Researcher: A loop tryptophan, met by two of a nanobody's binding loops at once, marks this site on a bacterial DUF1905 domain-containing protein.

The target is: MDEYERKIKAKVWLYPGPSPWYFITIPEKNSLEIKKKFGAFHRGWGSIPVRIRLGLTNWDTSIFWEKKGTYILPIKKSVRASEKITSGDTVSFTMTIQNIV

The starting nanobody is: QVQLVESGGGSVQAGGSLRLSCAASGSNLLARIMGWYRQAPGKQRELVAAISLRGSTDYADFVKGRFTISRDNAKNTVYLQMNSLKPEDTAVYYCKALLLPSPDDLEIYNYWGQGTQVTVSS

Computed backbone of the complex, before any changes:
């Protein structure tokens, strides 16, 4: 069974770049919990594999630690299309961190 | 398909300045981390500076205070402003990028530039 599962509500933001990438910032409280529990398993760049359930979709991806900050979660194009998500929207999802060790 | 294009190297006298640039080109990519390494003759390649997607920086101890790394997210470009250059800074400087080609795929790719020579004469 998964060791960490949380229901999260957060706003989608657009990363400025040559191609559009969409992210959610994992709230600070959840980010600190994850860092404390799983931080020893970061590589030098601070990524953790996660499973996301949002609306009717499930997918596997990674969250990325930013120094002195929070984790960020990329939202793939197929999910944004099927769930009709754009920047500025607030979304609710379940995030599960699977056994790493 | 993905290319790292470096520019800005060259020769300067001690105390001078140079600005290195490295642009990551490619469709739909995200440059999660970009940075600079250097290699002097007979030495191992070593980190100079790196910058994350959201602007967090990491500097090697030997360059703190003299070099500044920055990035232009709209251009997927990283810069290294090198001030107060010393002969010890003479090396080939390599751009490195940690790229995600698609958010639908968790694979992360390491890319290296071809290197640009920096020569600091006394």
């Amino acid at each position: 069974m998964d060791e960490y599962e949380r229901k999260i509500k957060a706003k989608v933001w657009l990363y400025p770049g040559p191609s559009p990438w969409y992210f959610i910032t994992i709230p600070e409280k959840n980010s600190l919990e994850i860092k404390k529990k799983f931080g020893a398993f970061h590589r030098g760049w601070g990524s953790i594999p996660v499973r996301i359930r949002l609306g009717l979709t499930n997918w596997d991806t990674s969250i990325f630690w930013e120094k002195k900050g929070t984790y960020i979660l990329p939202i793939k194009k197929s999910v944004r299309a099927s769930e009709k998500i754009t920047s500025g929207d607030t979304v609710s999802f379940t995030m599960t961190i699977q056994n790493i060790v | 398909q993905v290319q790292l294009v470096e520019s800005g190297g060259g020769s300067v006298q001690a105390g001078g300045s140079l600005r290195l640039s490295c642009a990551a080109s490619g469709s739909n990519l995200l440059a999660r981390i970009m940075g600079w390494y250097r290699q002097a003759p007979g030495k191992q390649r070593e980190l100079v500076a790196a910058i994350s997607l959201r602007g967090s920086t990491d500097y090697a101890d030997f360059v703190k205070g003299r070099f500044t790394i920055s990035r232009d997210n709209a251009k997927n470009t990283v810069y290294l402003q090198m001030n107060s250059l010393k002969p010890e800074d003479t090396a080939v400087y390599y751009c490195k990028a940690l790229l995600l080609p698609s958010p639908d795929d968790l694979e992360i790719y390491n890319y290296w530039g071809q290197g640009t020579q920096v020569t600091v004469s006394s």

Modeller: That is target W21, contacted by CDR1 and CDR3, while CDR2 reaches target E66 and K67. All structures and outcomes here are computed, not measured. Numbering is sequential along each chain, not an antibody scheme. Mutations are always in the binder, made on the best design so far, the parent sequence.

Researcher: If we introduce L to Y at position 29 and R to A at position 54, should we expect improvement?

Modeller: No, expect a decline. In the parent sequence, CDR1's L29 makes a backbone hydrogen bond with target W21, while CDR2's R54 lies against target E66 and I72 and bonds to T70. Alanine probably cannot reach that far, but the variant has no reliable pose to confirm it.

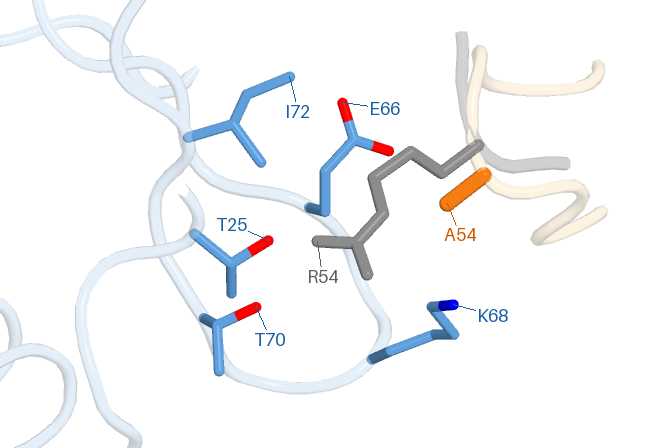
R to A at position 54, old side chain gray and new orange, with target residues including E66, T70 and I72 in blue. The close-ups each come from a single predicted structure, whose polar contacts are dashed; some don't hold up in repeat predictions, and the text doesn't count them.

Researcher: Does N to D at position 110 gain or lose affinity?

Modeller: It gains predicted affinity and is carried forward. Neither residue at this CDR3 position steadily touches the target, so the effect seems indirect. Binder L53, P103 and D104 gain contacts with target Y15, K77 and S78 respectively, although binder D58 loses its salt bridge to target K67.

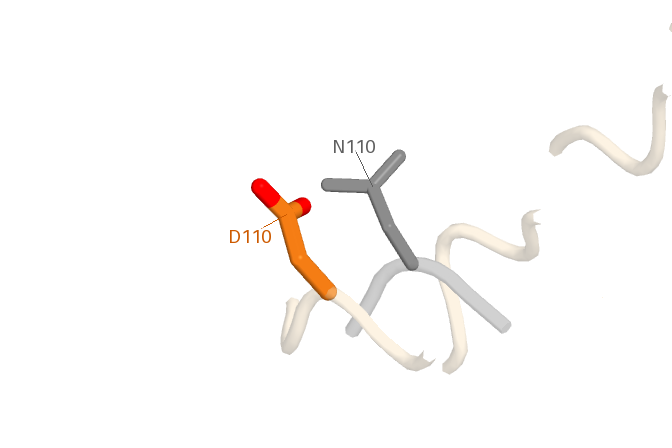
N to D at position 110, with no target residue close enough to draw.

Researcher: Is binding impaired by I to L at position 33, D to R at 104 and L to S at 106?

Modeller: Yes, predicted binding is severely impaired. Binder I33 rests on target W45, D104 hydrogen-bonds to target S78, and L106 nestles among target W21, T61, P74 and K76. The new contacts are uncertain, but serine offers less hydrophobic surface, and arginine might repel target K77.

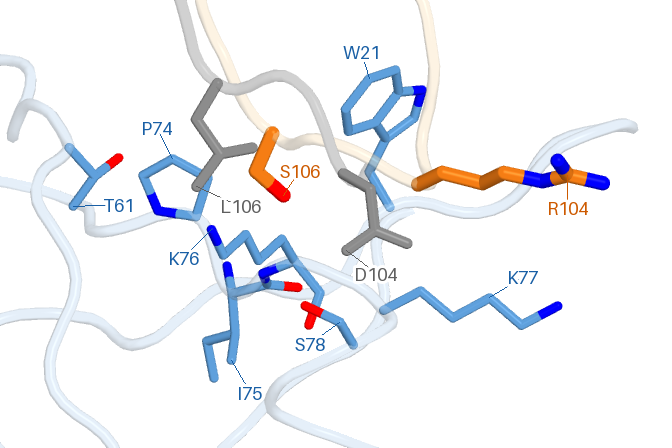
L to S at position 106 and D to R at 104, near target W21, P74, K77 and S78.

Researcher: Should R to N at position 54, D to I at 58 and P to Y at 103 improve the binder?

Modeller: No, expect a steep decline. In the parent sequence, R54 meets target W13, E66 and I72, D58 meets target W45, and P103 meets target W21 and K77. Losing proline may loosen CDR3, but no dependable structure emerges to assign blame.

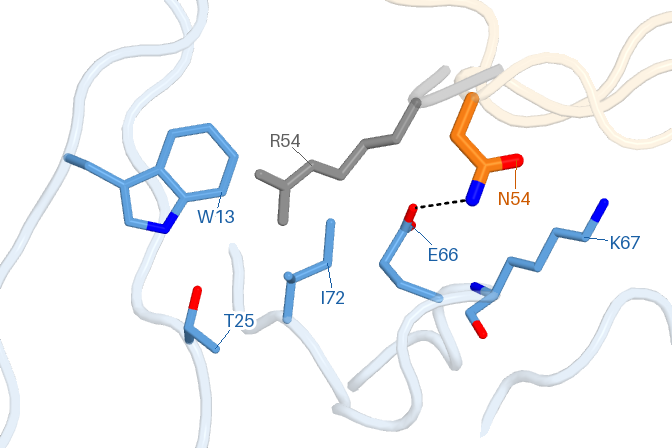
R to N at position 54, near target W13, E66 and I72.

Researcher: What happens to affinity with D to E at position 104 and L to V at 106?

Modeller: It is predicted to fall. The acid beside target S78 lengthens, and the hydrophobic side chain against target P74 shortens. Both mutations are conservative, and with the variant's placement unresolved, contacts don't explain the loss.

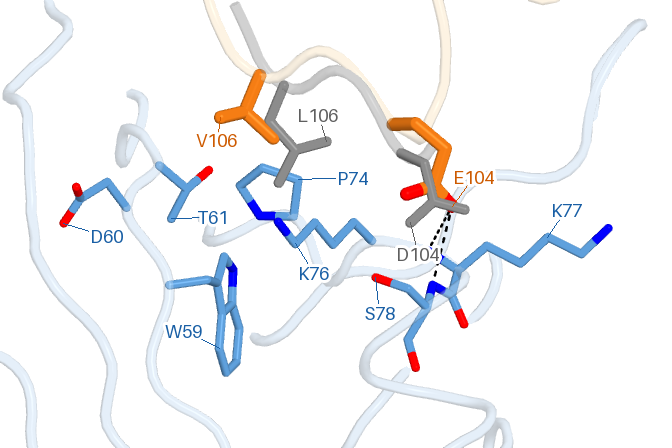
D to E at position 104 and L to V at 106, near target P74, K76 and S78.

Researcher: Does binding suffer from I to T at position 33, R to L at 54 and D to T at 105?

Modeller: Not at all; modelled binding is enhanced, and all three stay. L54 keeps arginine's packing against target W13, E66 and I72 and adds a backbone hydrogen bond with E66, suggesting the positive charge is dispensable. T33 still meets target W45, and position 105 still lacks a steady partner. No single mutation can be credited.

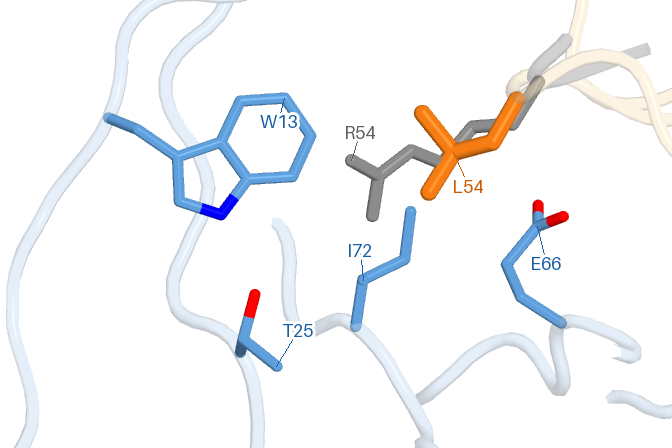
R to L at position 54, near target W13, E66 and I72.

Researcher: Would S to V at position 27, S to R at 52 and L to F at 106 help?

Modeller: No, expect a decline. R52 trades serine's hydrogen bond to target E66 for packing and a bond to the target's W65 backbone. V27 loses a faint touch on target S19, and F106 exchanges target T61 for I75. The added bulk may shift the loops, since binder N28 loses its backbone bonds to the target.

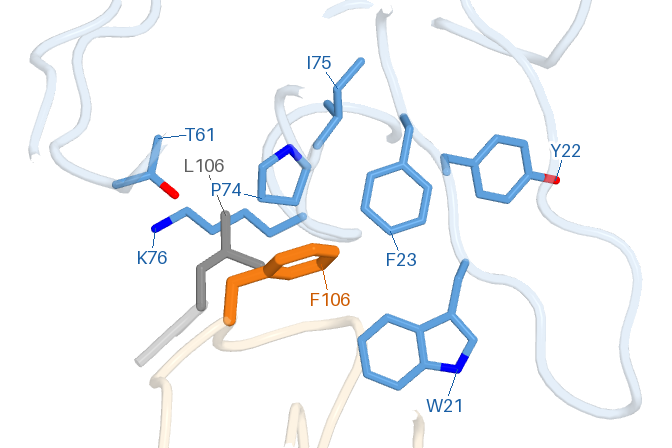
L to F at position 106, near target W21, P74, I75 and K76.

Researcher: Is affinity gained or lost with L to Y at position 98 and P to K at 103?

Modeller: Lost, by prediction. Y98 leans more fully on target W45, and K103 bonds to target S19 and P20, but proline's backbone pairing with target K77 disappears. The new contacts apparently don't compensate.

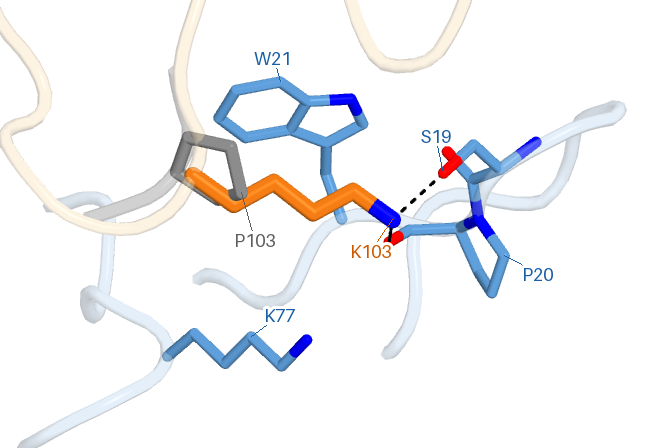
P to K at position 103, near target S19, P20, W21 and K77.

Researcher: Do R to L at position 32, P to K at 101 and I to H at 108 impair binding?

Modeller: No, predicted binding improves, giving a new parent sequence. L32 gives up arginine's bonds to the backbone of target W45 and G46 but stays on target F64, as does H108. K101 only grazes target W21. Binder L98 and L100 gain packing on target F64 and F23 respectively, so closer hydrophobic fit may explain this trial.

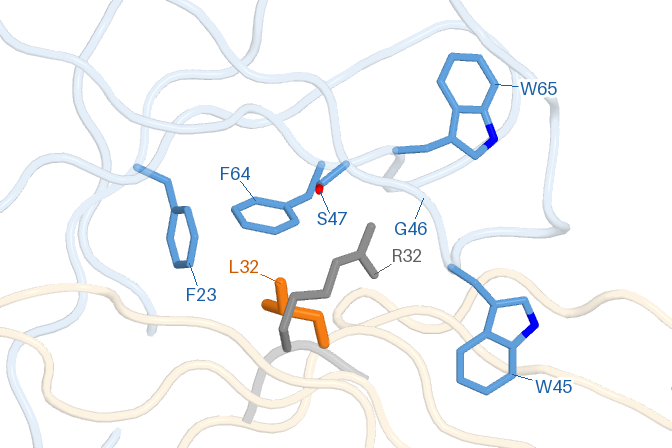
R to L at position 32, near target W45, G46 and F64.

Researcher: Should we expect improvement from L to G at position 30 and L to N at 54?

Modeller: No, expect no meaningful change; the parent sequence stays. G30 sheds most of leucine's contact with target Y15, W21 and F23, and N54 leaves target W13. New hydrogen bonds, including N54 to the target's K67 backbone and binder A31 to target Y15, may offset that.

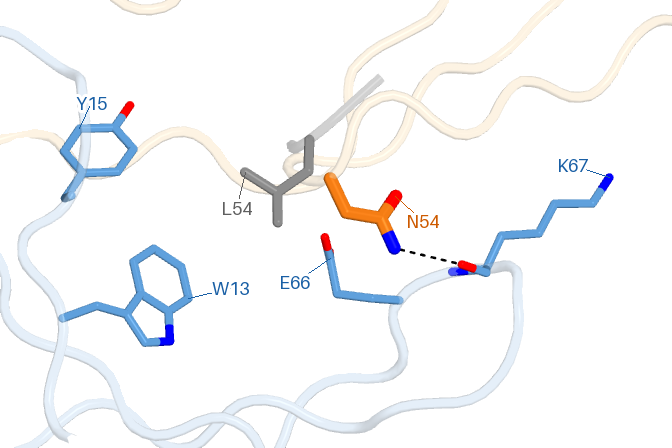
L to N at position 54, near target W13, E66 and K67.

Researcher: How does affinity respond to N to F at position 28, S to L at 52 and K to F at 101?

Modeller: Computed affinity drops sharply. Neither phenylalanine keeps its predecessor's light touch on target W21. L52 lies against target E66, but its side chain cannot replace serine's hydrogen bond, possibly leaving that charge poorly satisfied.

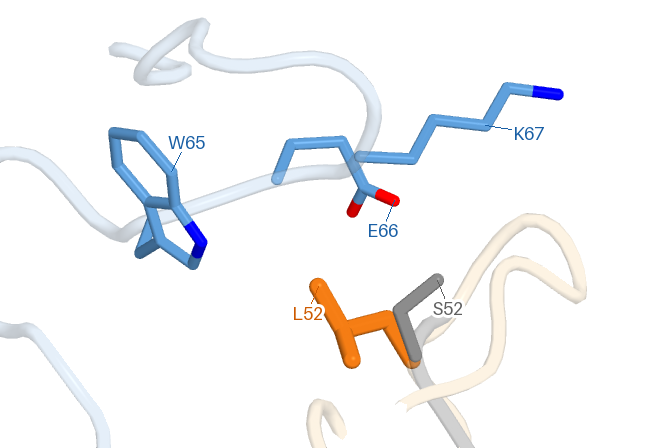
S to L at position 52, near target W65, E66 and K67.

Researcher: Is binding impaired by L to Y at position 32 alone?

Modeller: Yes, it is predicted to weaken. Tyrosine keeps contact with target F64, reaches I72, and bonds to target W65 and E66. However, binder L53 loses its backbone bond with E66, so the larger ring may disturb CDR2.

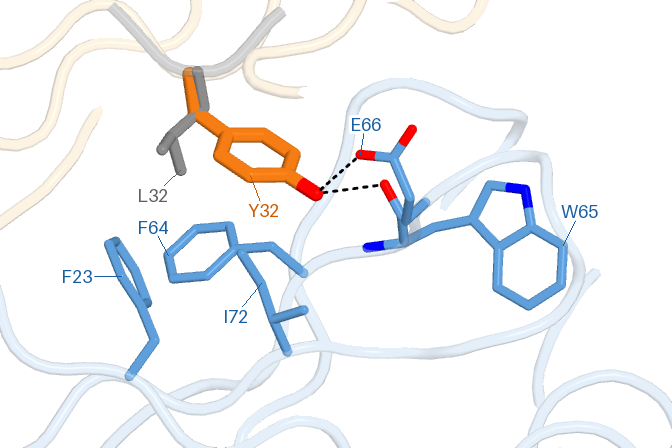
L to Y at position 32, near target F64, W65, E66 and I72.

Researcher: Would L to Y at position 30, L to T at 53 and L to I at 98 improve things?

Modeller: No, expect a large decline. Together these leucines cover target Y15, W21, F23, W45 and F64. Reshaping all three may spoil that fit, though the variant cannot be placed reliably.

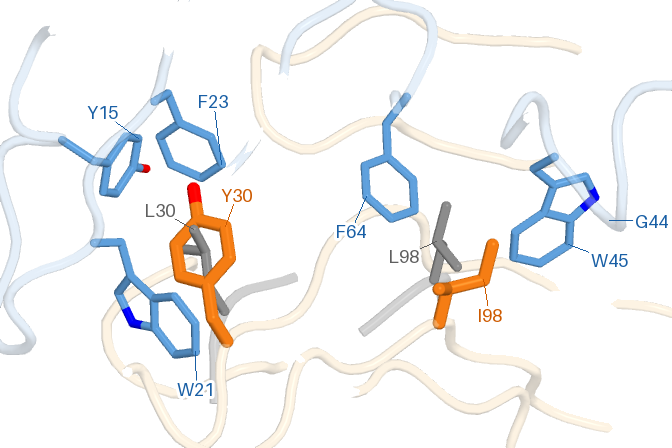
L to Y at position 30 and L to I at 98, near target Y15, W21, W45 and F64.

Researcher: Do L to Q at position 29, L to F at 30 and L to K at 53 raise or lower affinity?

Modeller: They lower modelled affinity. Q29 still brushes target W21 and F30 keeps leucine's aromatic partners, but K53 loses target F23. A charge may suit those rings poorly, though this trial doesn't isolate it.

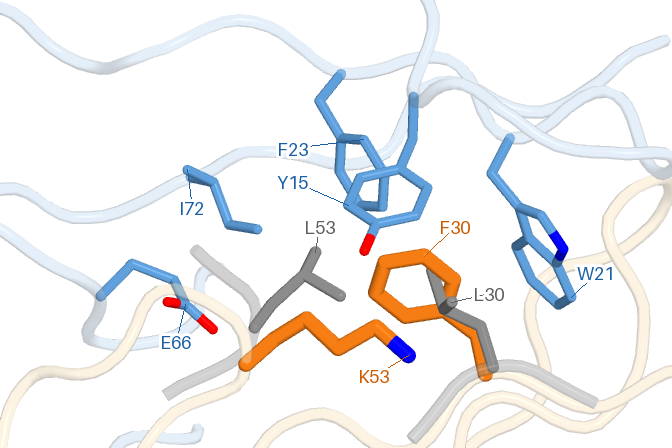
L to F at position 30 and L to K at 53, near target Y15, W21 and F23.

Researcher: Is binding hurt by L to W at position 30 and K to Q at 96?

Modeller: Yes, heavily, according to the prediction. Binder L30 sits among target Y15, W21 and F23, and K96 lies against target W45. Tryptophan may be too bulky, and glutamine lacks lysine's charge for attracting an aromatic ring; no trustworthy pose separates these possibilities.

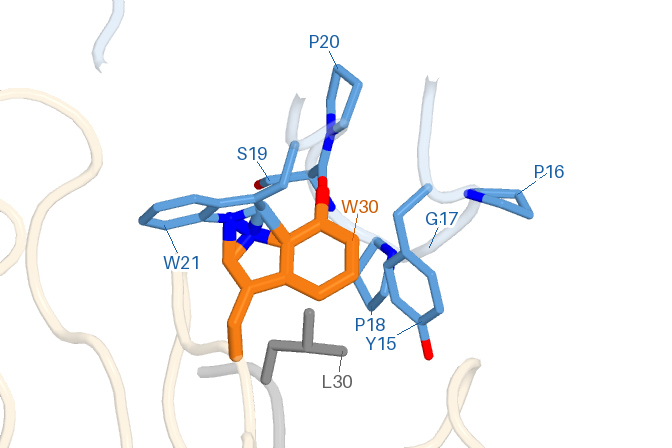
L to W at position 30, near target Y15, P18 and W21.

Researcher: If we introduce L to I at position 29 and L to V at 106, should the binder improve?

Modeller: Yes, improvement is expected, and both are kept. I29 skims target W21 as leucine does. V106 releases target I75 but retains W21, P74 and K76, while binder D104 gains backbone pairing with target K77. Valine also appears in an earlier losing trial, so its effect may depend on the surrounding sequence.

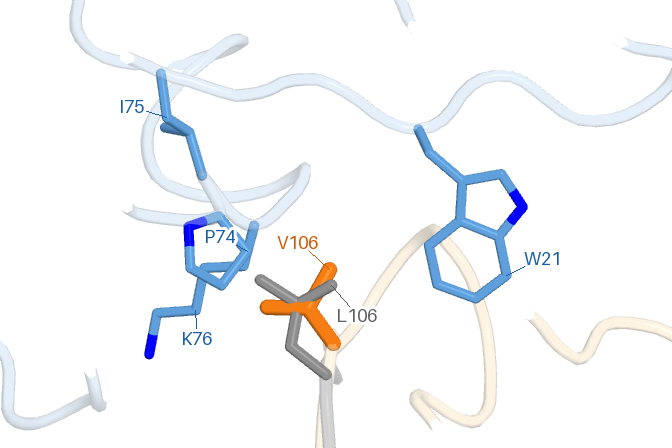
L to V at position 106, near target W21, P74, I75 and K76.

Researcher: Do S to T at position 52, L to I at 99 and D to E at 104 gain or lose affinity?

Modeller: Neither; predicted affinity is about the same, and the parent sequence stays. T52 preserves the hydrogen bond to target E66, E104 preserves the backbone pairing with target K77, and position 99 has no stable contact either way.

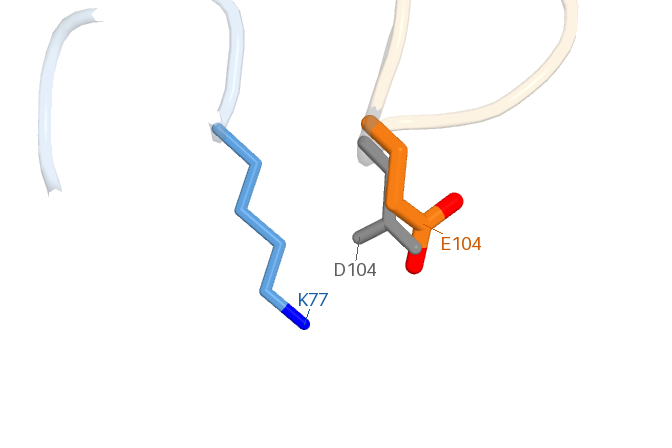
D to E at position 104, beside target K77.

Researcher: Which design is best overall?

Modeller: The one that adds I29 and V106 to the earlier gains, predicted to bind far better than the start: QVQLVESGGGSVQAGGSLRLSCAASGSNILALTMGWYRQAPGKQRELVAAISLLGSTDYADFVKGRFTISRDNAKNTVYLQMNSLKPEDTAVYYCKALLLKSPDTVEHYDYWGQGTQVTVSS

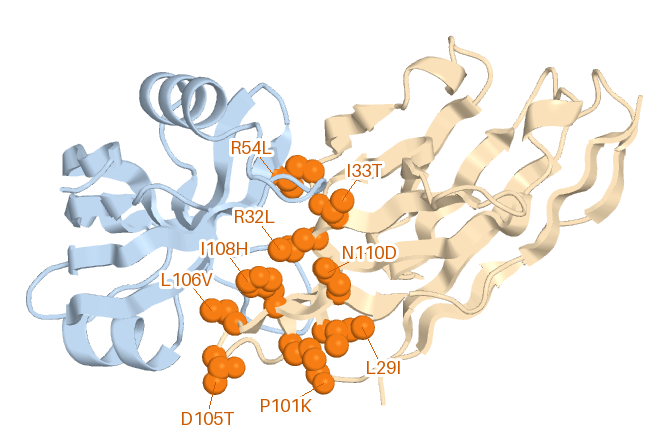
The final complex, target pale blue and binder pale orange, with side chains that differ from the start as orange spheres.

Researcher: What does this target want from a binder?

Modeller: The predictions favor medium-sized aliphatic side chains against its aromatic rings. Binder leucines 30, 32, 53, 98 and 100 cover target Y15, W21, F23 and F64, with binder P103 and V106 also on W21. Binder T33, Y37, A50 and K96 surround target W45. At the polar edges, they favor a small hydroxyl at position 52 for target E66, and backbone bonds from 53 and 54 to E66 and from 104 to target K77.

They disfavor tyrosine at 32 despite its extra contacts. Less certainly, because these mutations come in groups, they disfavor aromatics at 30, bulky residues at 52, polar or charged residues at 53, and replacing proline 103.